# Reading a minibinder interface on a peptidoglycan recognition protein

The surface we are looking at is a patch of helices and loops, with acidic, basic and hydrophobic side chains close together. It belongs to a peptidoglycan recognition protein family domain-containing protein from Streptomycetaceae, and a 68-residue minibinder covers it. Every structure and binding outcome here is a computed prediction, with no experimental measurement behind it.

The target sequence, possibly one domain of the protein: MWRPRLVLAVVCLPLAALMKWSSPAGDPGAASRAADPAGRPAAPRPYVVPRGVWGADEEMVREAPVRVDRVRAVFVHHTDHANGYDCADVPTMLRGLQRDHVLAEGWDDVGYNYVVDRCGTIYEGRGGDGVHAVRGAHTRGFNKQSVGIAALGTFDAGTYVPRAMLDAIAAVAAWQLTPGSDPHGRVRLTSTNDASRYPKGTTATFEVISGHRAGFETDCPGDALQAKLPAIRDEAERRRD

The starting binder: MKKLIPKVKGYSIRPIDSDKDKKLLEKIKKKFKKEFGEEKLKELEKEVKEENLTDGELLFVIVMALME

Predicted structure:
Amino acid sequence: MWRPRLVLAVVCLPLAALMKWSSPAGDPGAASRAADPAGRPAAPRPYVVPRGVWGADEEMVREAPVRVDRVRAVFVHHTDHANGYDCADVPTMLRGLQRDHVLAEGWDDVGYNYVVDRCGTIYEGRGGDGVHAVRGAHTRGFNKQSVGIAALGTFDAGTYVPRAMLDAIAAVAAWQLTPGSDPHGRVRLTSTNDASRYPKGTTATFEVISGHRAGFETDCPGDALQAKLPAIRDEAERRRD
Amino acid sequence: MKKLIPKVKGYSIRPIDSDKDKKLLEKIKKKFKKEFGEEKLKELEKEVKEENLTDGELLFVIVMALME
């Protein structure tokens, strides 16, 4: 083509150095407080690759995002990409994902709040002010009080799910869930959309960390990733201790 | 650009049917014109019309070209 690929590697800070700042701190004394779910702080923010670094097109954003006051649930997805990608190509894949979500689906921006690649890198999805959670377009009927975390790939039955990916999903969940939330708990959410598993106005009970299939008739996030949700909940709980 | 038009067939592309869609199309056409010139935009619009593609598909081709 007539346009050279943008060189996104001119970021002043090396990614490895930034990733060291996302390490959670364990407190053995805090882990012994069995009856203190309301007193637990949110886990530390992990390093998240910002939209500017992967080259999100802000002019493609159709409307400014709506802020979410409380993140009561996490919905885990897979993107249906082939798994054999090079992690250096993920920024290009995310630019394509934004294009497809806006132009084919008609959404205001990329629908997921976060995307995680097979190397365990966390990418900012739908953008806001960089501080507060925003309402995504990831789980029809249930976007208002949740974040969507997408695993880049396809994780049907029998597929290997990289440990780095599982750890990254758990890190985002532990950070984003409202303080006092229990990663092993359940939450009641009310459907805003008849196309979900639940007619509009119906209140349903969800695991705090659920797969997309809990809210919508879909195979997403794939049986292999769905089967890892208990491990993701364990790791998210550990990070909040 | 002619390489991009056949690639559109792999996508289910929505028509331009809302004010948001129309605003997006005009904004992205301006971005393309700034990068590649008005003559290139006219050529692309002609090719898309000759292939009986929609304005939504035109928008998709423009975005693909800008991503390269």
């Amino acid at each position: 083509m007539w346009r050279p690929r943008l060189v996104l590697a001119v970021v002043c800070l090396p990614l490895a150095a930034l990733m060291k700042w996302s390490s959670p701190a364990g407190d053995p004394g805090a882990a012994s407080r069995a009856a203190d779910p309301a007193g637990r702080p949110a886990a530390p923010r992990p390093y998240v690759v910002p939209r500017g670094v992967w080259g999100a097109d802000e002019e493609m954003v159709r409307e400014a995002p709506v802020r979410v006051d409380r993140v009561r649930a996490v919905f885990v997805h897979h993107t249906d990409h082939a798994n054999g990608y090079d992690c250096a190509d993920v920024p290009t894949m995310l630019r394509g994902l934004q294009r497809d979500h806006v132009l084919a689906e008609g959404w205001d921006d990329v629908g997921y709040n976060y995307v995680v690649d097979r190397c365990g890198t966390i990418y900012e999805g739908r953008g806001g002010d960089g501080v507060h959670a925003v309402r995504g377009a990831h789980t029809r009927g249930f976007n208002k009080q949740s974040v969507g975390i997408a695993a880049l790939g396809t994780f049907d039955a029998g597929t290997y799910v990289p440990r780095a990916m599982l750890d990254a999903i758990a890190a985002v969940a532990a950070w984003q869930l409202t303080p006092g939330s229990d990663p092993h708990g359940r939450v009641r959410l009310t459907s805003t959309n008849d196309a979900s598993r639940y007619p509009k106005g119906t209140t349903a009970t969800f695991e705090v960390i659920s797969g997309h299939r809990a809210g919508f008739e879909t195979d997403c996030p794939g049986d292999a990733l769905q089967a890892k949700l208990p491990a993701i909940r364990d790791e998210a709980e550990r990070r909040r201790d | 650009m002619k390489k991009l038009i056949p690639k559109v067939k792999g996508y289910s592309i929505r028509p331009i049917d809302s004010d948001k869609d129309k605003k997006l199309l005009e904004k992205i056409k301006k971005k393309f014109k700034k990068e590649f010139g008005e003559e290139k935009l006219k050529e692309l619009e002609k090719e898309v019309k000759e292939e009986n593609l929609t304005d939504g598909e035109l928008l998709f081709v423009i975005v693909m070209a800008l991503m390269e």

The binder's second helix lies along target residues Asp57 to Glu63, its fourth helix rests on Met60, Arg95, Arg99 and Leu103, and a loop runs past Ala104 to Gly106. A script picks the changes. Each trial is made on, and compared with, the best design so far, which we call the template.

## 1. E35D+L59Y

E35D+L59Y is predicted to weaken binding to the target. Binder Glu35, in the second helix, has no lasting target contact, while Leu59, in the fourth, rests against target Leu103. The variant cannot be placed with confidence. Tyrosine may be too bulky or polar for that spot, but we cannot separate the two changes. The template stays.

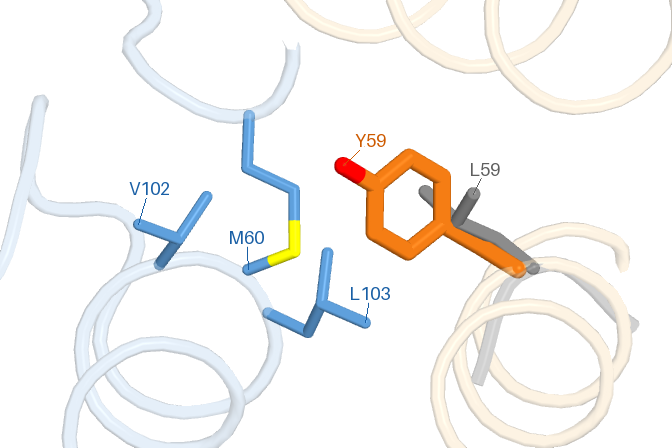
L59Y laid onto the earlier pose near target Met60, Val102 and Leu103, with the old side chain gray, the new one orange and target residues blue. Each close-up shows one of several predicted models, with close polar atoms joined by dashes; only those that persist from model to model count as bonds in the text.

## 2. K27R

In the calculations, K27R appears to boost binding. Binder Lys27, in the second helix, lies against target Glu59 and hydrogen-bonds to its backbone. Arginine keeps that bond and adds one to the backbone of target Val61, probably because its broad guanidinium group can serve several acceptors. Elsewhere, binder Arg14 gains a backbone hydrogen bond with target Leu103, and binder Met64 stops packing against target Arg99. We carry Arg27 forward.

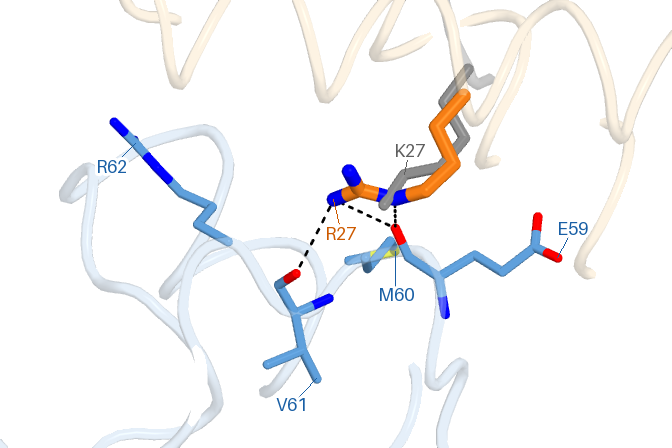
K27R beside target Glu59, Met60, Val61 and Arg62.

## 3. K31N

The K31N change seems to hurt predicted binding badly. Binder Lys31, a turn further along that helix, forms a salt bridge with target Asp57. With asparagine, no reliable pose emerges. A short, neutral side chain presumably lacks the reach and charge this acidic edge calls for, and we keep lysine.

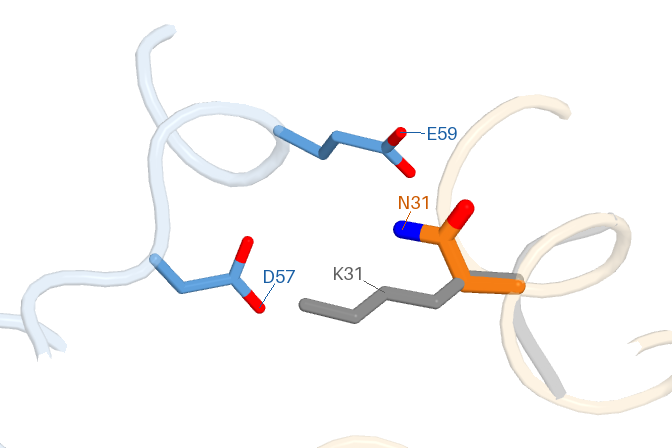
K31N laid onto the earlier pose, near target Asp57 and Glu59.

## 4. S12K

S12K strengthens modelled binding to the target. Ser12, in the binder's loop, only grazes target Ala104. Lysine lies against that alanine and forms a salt bridge with target Glu105, so both its hydrocarbon stem and its charged tip find partners. Binder Arg14 and Met64 also pick up packing with target Leu103 and Arg99, respectively. Lys12 joins the template.

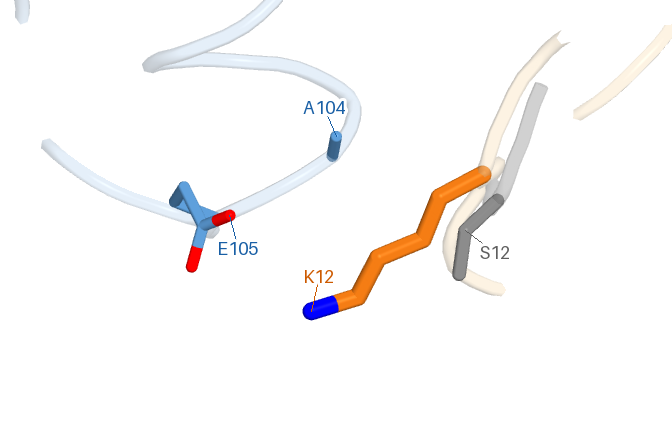
S12K beside target Ala104 and Glu105.

## 5. I28M

According to the model, I28M appears to improve binding. Isoleucine and methionine at this position in the binder's second helix both rest on target Glu59, and neighboring Arg27 actually loses a salt bridge it has with that glutamate in the template. The contacts do not explain the gain, though an unbranched side chain may sit more comfortably here. Met28 is carried forward.

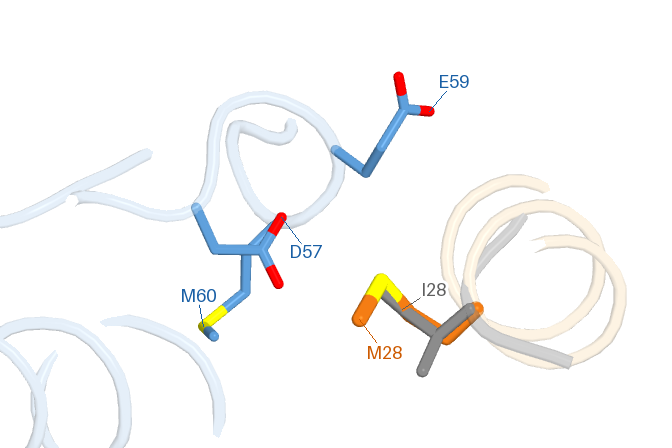
I28M near target Asp57, Glu59 and Met60.

## 6. R14Y

The R14Y change seems to do next to nothing to predicted binding. Arg14, in the binder's loop, sits close to another positive charge, target Arg62. Tyrosine removes that pairing while keeping the backbone bond to target Leu103 and the packing along Ala104, Glu105 and Gly106. Binder Tyr11 also gains a hydrogen bond to target Asp100. Relieving the repulsion is apparently not enough, and the template stands.

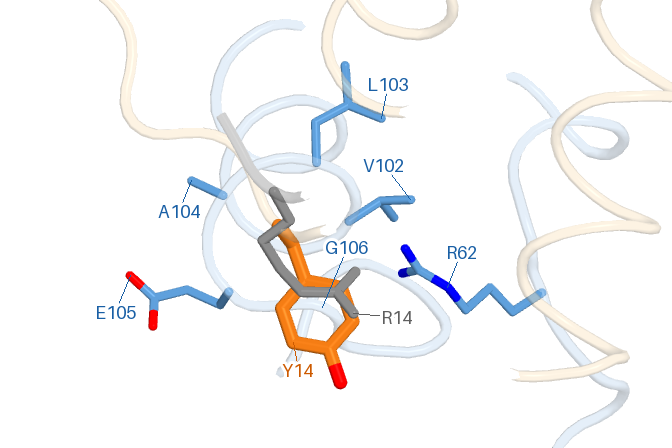
R14Y with target Arg62 and the stretch from Val102 to Gly106.

## 7. I13V+R14H

I13V+R14H is expected to strengthen binding to the target. In the binder's loop, Ile13 brushes target Leu103, and valine brushes Ala104 as well. His14 keeps the backbone bond to Leu103 and avoids the like charge near target Arg62, but its packing narrows to Gly106. Binder Tyr11 gains contacts with target Asp100 and Ala104, while Lys12 leaves Ala104.

Tyrosine also removed the charge, without benefit, so the smaller side chains may instead let the loop settle better. We cannot credit either change alone, and both enter the template.

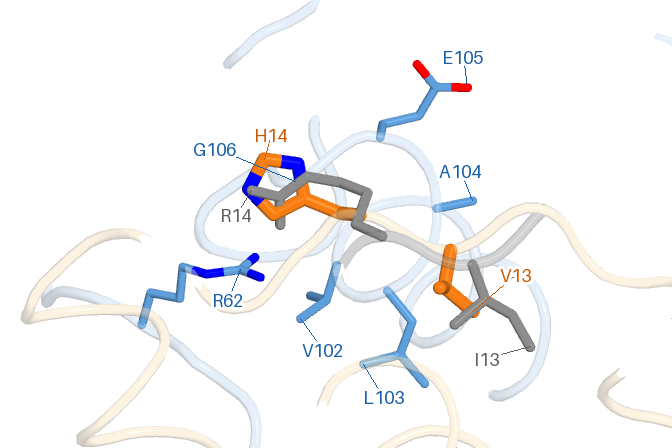
I13V+R14H with target Arg62 and Val102 through Gly106.

## 8. H14P+F60M

As computed, H14P+F60M appears to compromise binding. Proline at binder position 14 touches target Ala104 but gives up the Gly106 contact and the backbone bond to Leu103. In the fourth helix, methionine keeps Phe60's contact with target Leu103 and adds Arg99, to which binder Tyr11 now hydrogen-bonds. Proline has no backbone NH to donate, making it a plausible culprit, although losing the aromatic ring could matter too. We keep neither change.

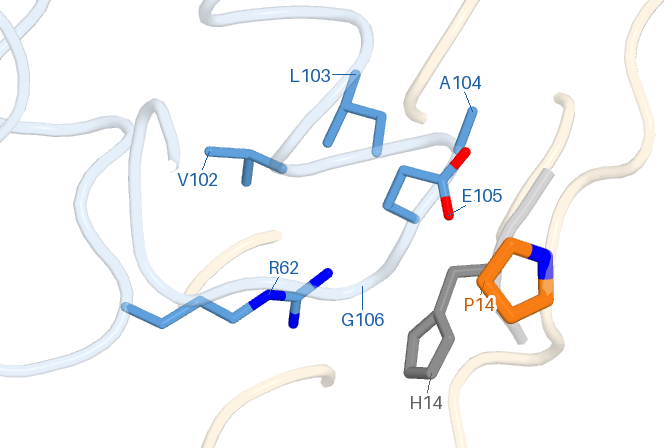
H14P near target Arg62 and Val102 through Gly106.

## 9. L24K

The L24K change seems to do heavy damage to modelled binding. Leu24, in the binder's second helix, nestles against target Met60 and Arg62. With lysine, the binder has no convincing placement. The likely trouble is a positive charge put into a hydrophobic contact, right beside an arginine. Leucine stays.

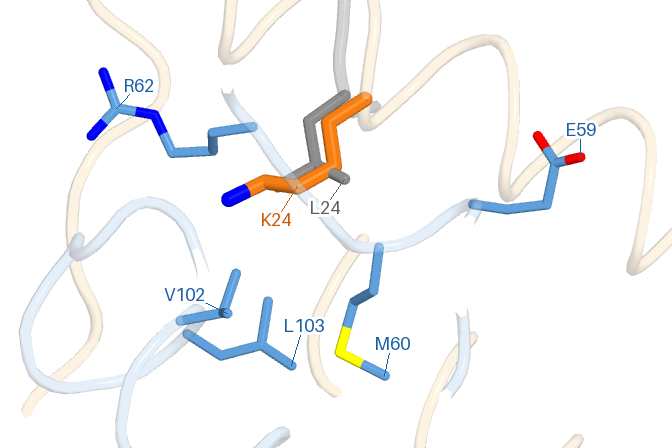
L24K near target Glu59, Met60, Arg62, Val102 and Leu103.

## 10. L24M

L24M weakens predicted binding to the target. Methionine keeps leucine's contacts with target Met60 and Arg62 and reaches Val102 too. Binder Arg27 gains packing and a salt bridge with target Glu59, and Met28 meets target Asp57. These added contacts do not account for the decline. Perhaps leucine's branched, less flexible shape simply fits better, and it remains in the template.

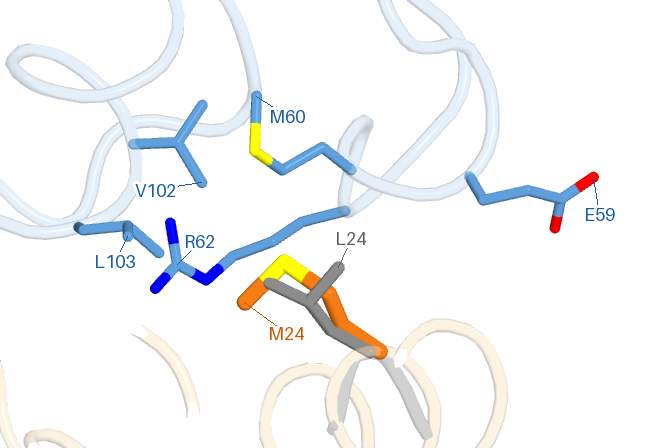
L24M near target Met60, Arg62, Val102 and Leu103, with the old binder laid onto the new pose.

## 11. G10H+K31R

Going by the predictions, G10H+K31R appears to boost binding. Position 10, in the binder's first helix, has no persistent target contact as either residue. Binder Lys31 by now bridges both target Asp57 and Glu59, and arginine keeps those salt bridges while also packing against Glu59. Binder Lys12 re-engages target Ala104 and Glu105, and Phe60 meets target Arg99, while Tyr11 and Met64 lose contacts.

This fits the idea from K31N that the acidic edge favors a long positive side chain, though His10 could contribute indirectly. Both are carried forward.

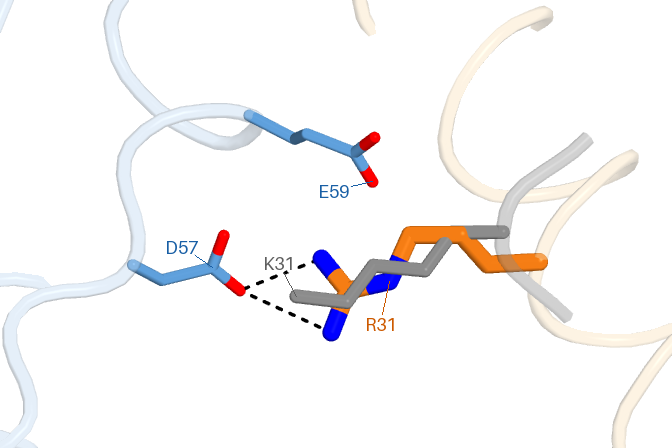
K31R beside target Asp57 and Glu59.

## 12. V61A+M64L

The V61A+M64L change seems to make little difference to computed binding. Both positions are in the binder's fourth helix, and neither valine nor alanine at 61 holds a target contact. Leu64 packs against target Arg99, which Met64 only skims, but binder Phe60 loses touch with target Ala104. The gain and loss may offset each other. The template is unchanged.

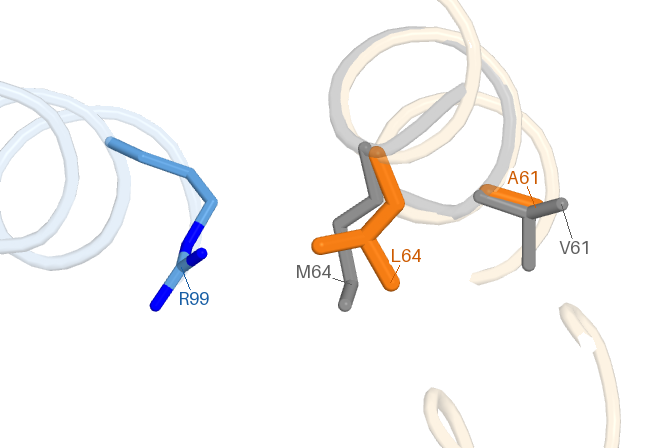
V61A+M64L near target Arg99, with the old binder laid onto the new pose.

## 13. D17E

D17E leaves predicted binding to the target essentially unchanged. Neither acid at this binder loop position makes a sustained target contact, so an extra methylene presumably has little to act on. We keep Asp17.

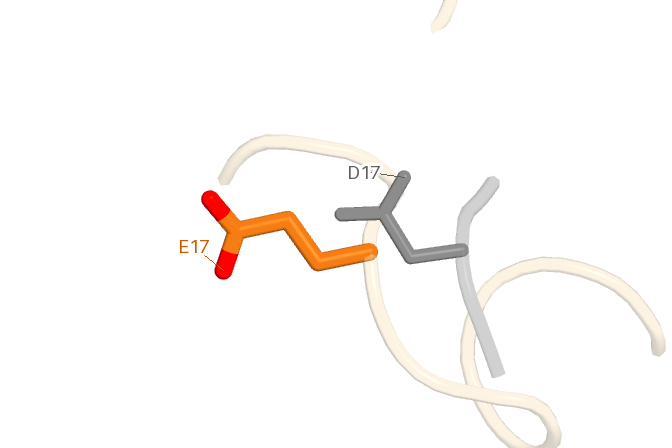
D17E, with no target residue close enough to be drawn.

## 14. V63L

In the model, V63L appears to compromise binding severely. Val63, in the binder's fourth helix, sits among target Met60, Arg99 and Leu103. Leucine keeps Met60 and Leu103 but loses Arg99. Binder Lys12, Arg31 and Phe60 also lose packing with target Ala104, Glu59 and Arg99, respectively. Such scattered losses suggest that the larger side chain overfills a snug site and shifts the binder. Valine stays.

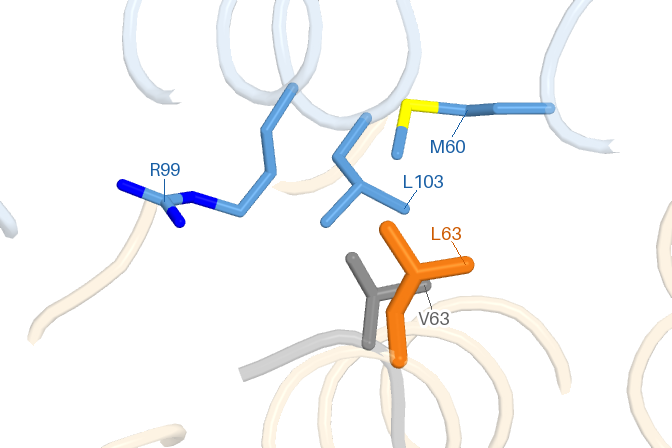
V63L among target Met60, Arg99 and Leu103.

## 15. M64D

The M64D change seems to hurt expected binding. Aspartate turns binder Met64's glancing contact with target Arg99 into a salt bridge, and binder Tyr11 regains target Asp100 and Ala104. But binder Lys12 loses both target Ala104 and Glu105, and Phe60 loses Ala104. The new ion pair apparently cannot pay for those losses, or for aspartate's poor helix propensity. We keep methionine.

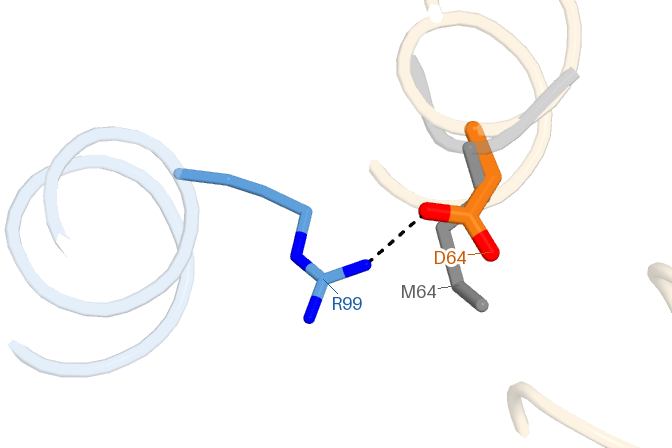
M64D beside target Arg99.

## What this target wants

The best design comes from trial 11 and carries G10H+S12K+I13V+R14H+K27R+I28M+K31R. It is predicted to bind far better than the starting design, with a confidently modelled interface.

Its sequence: MKKLIPKVKHYKVHPIDSDKDKKLLERMKKRFKKEFGEEKLKELEKEVKEENLTDGELLFVIVMALME

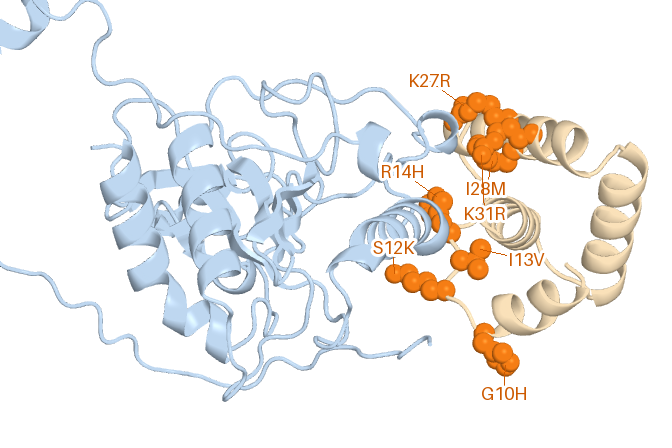
The whole final complex, with the target pale blue, the binder pale orange and side chains that differ from the start as orange spheres.

The predictions favor a closely fitted hydrophobic center, with binder Leu24 on target Met60 and Arg62, and Val63 among target Met60, Arg99 and Leu103. Binder Leu59 and Phe60 also cover Leu103, though neither was changed alone.

Around that center, they favor long positive side chains: binder Arg31 for target Asp57 and Glu59, Arg27 for the backbone of target Glu59 and Val61, and Lys12 for target Glu105. Methionine is preferred to isoleucine at binder position 28, and His14, introduced with Val13, preserves the backbone bond to target Leu103. Binder Lys20, Asp21 and Met67 contribute contacts but are untested.

The predictions argue against lysine or methionine at binder position 24, a short neutral residue at 31, extra bulk at 63, aspartate at 64 and, less certainly, proline at 14 or tyrosine at 59. On this surface, an added contact does not guarantee better predicted binding, so check what the rest of the interface gives up for it.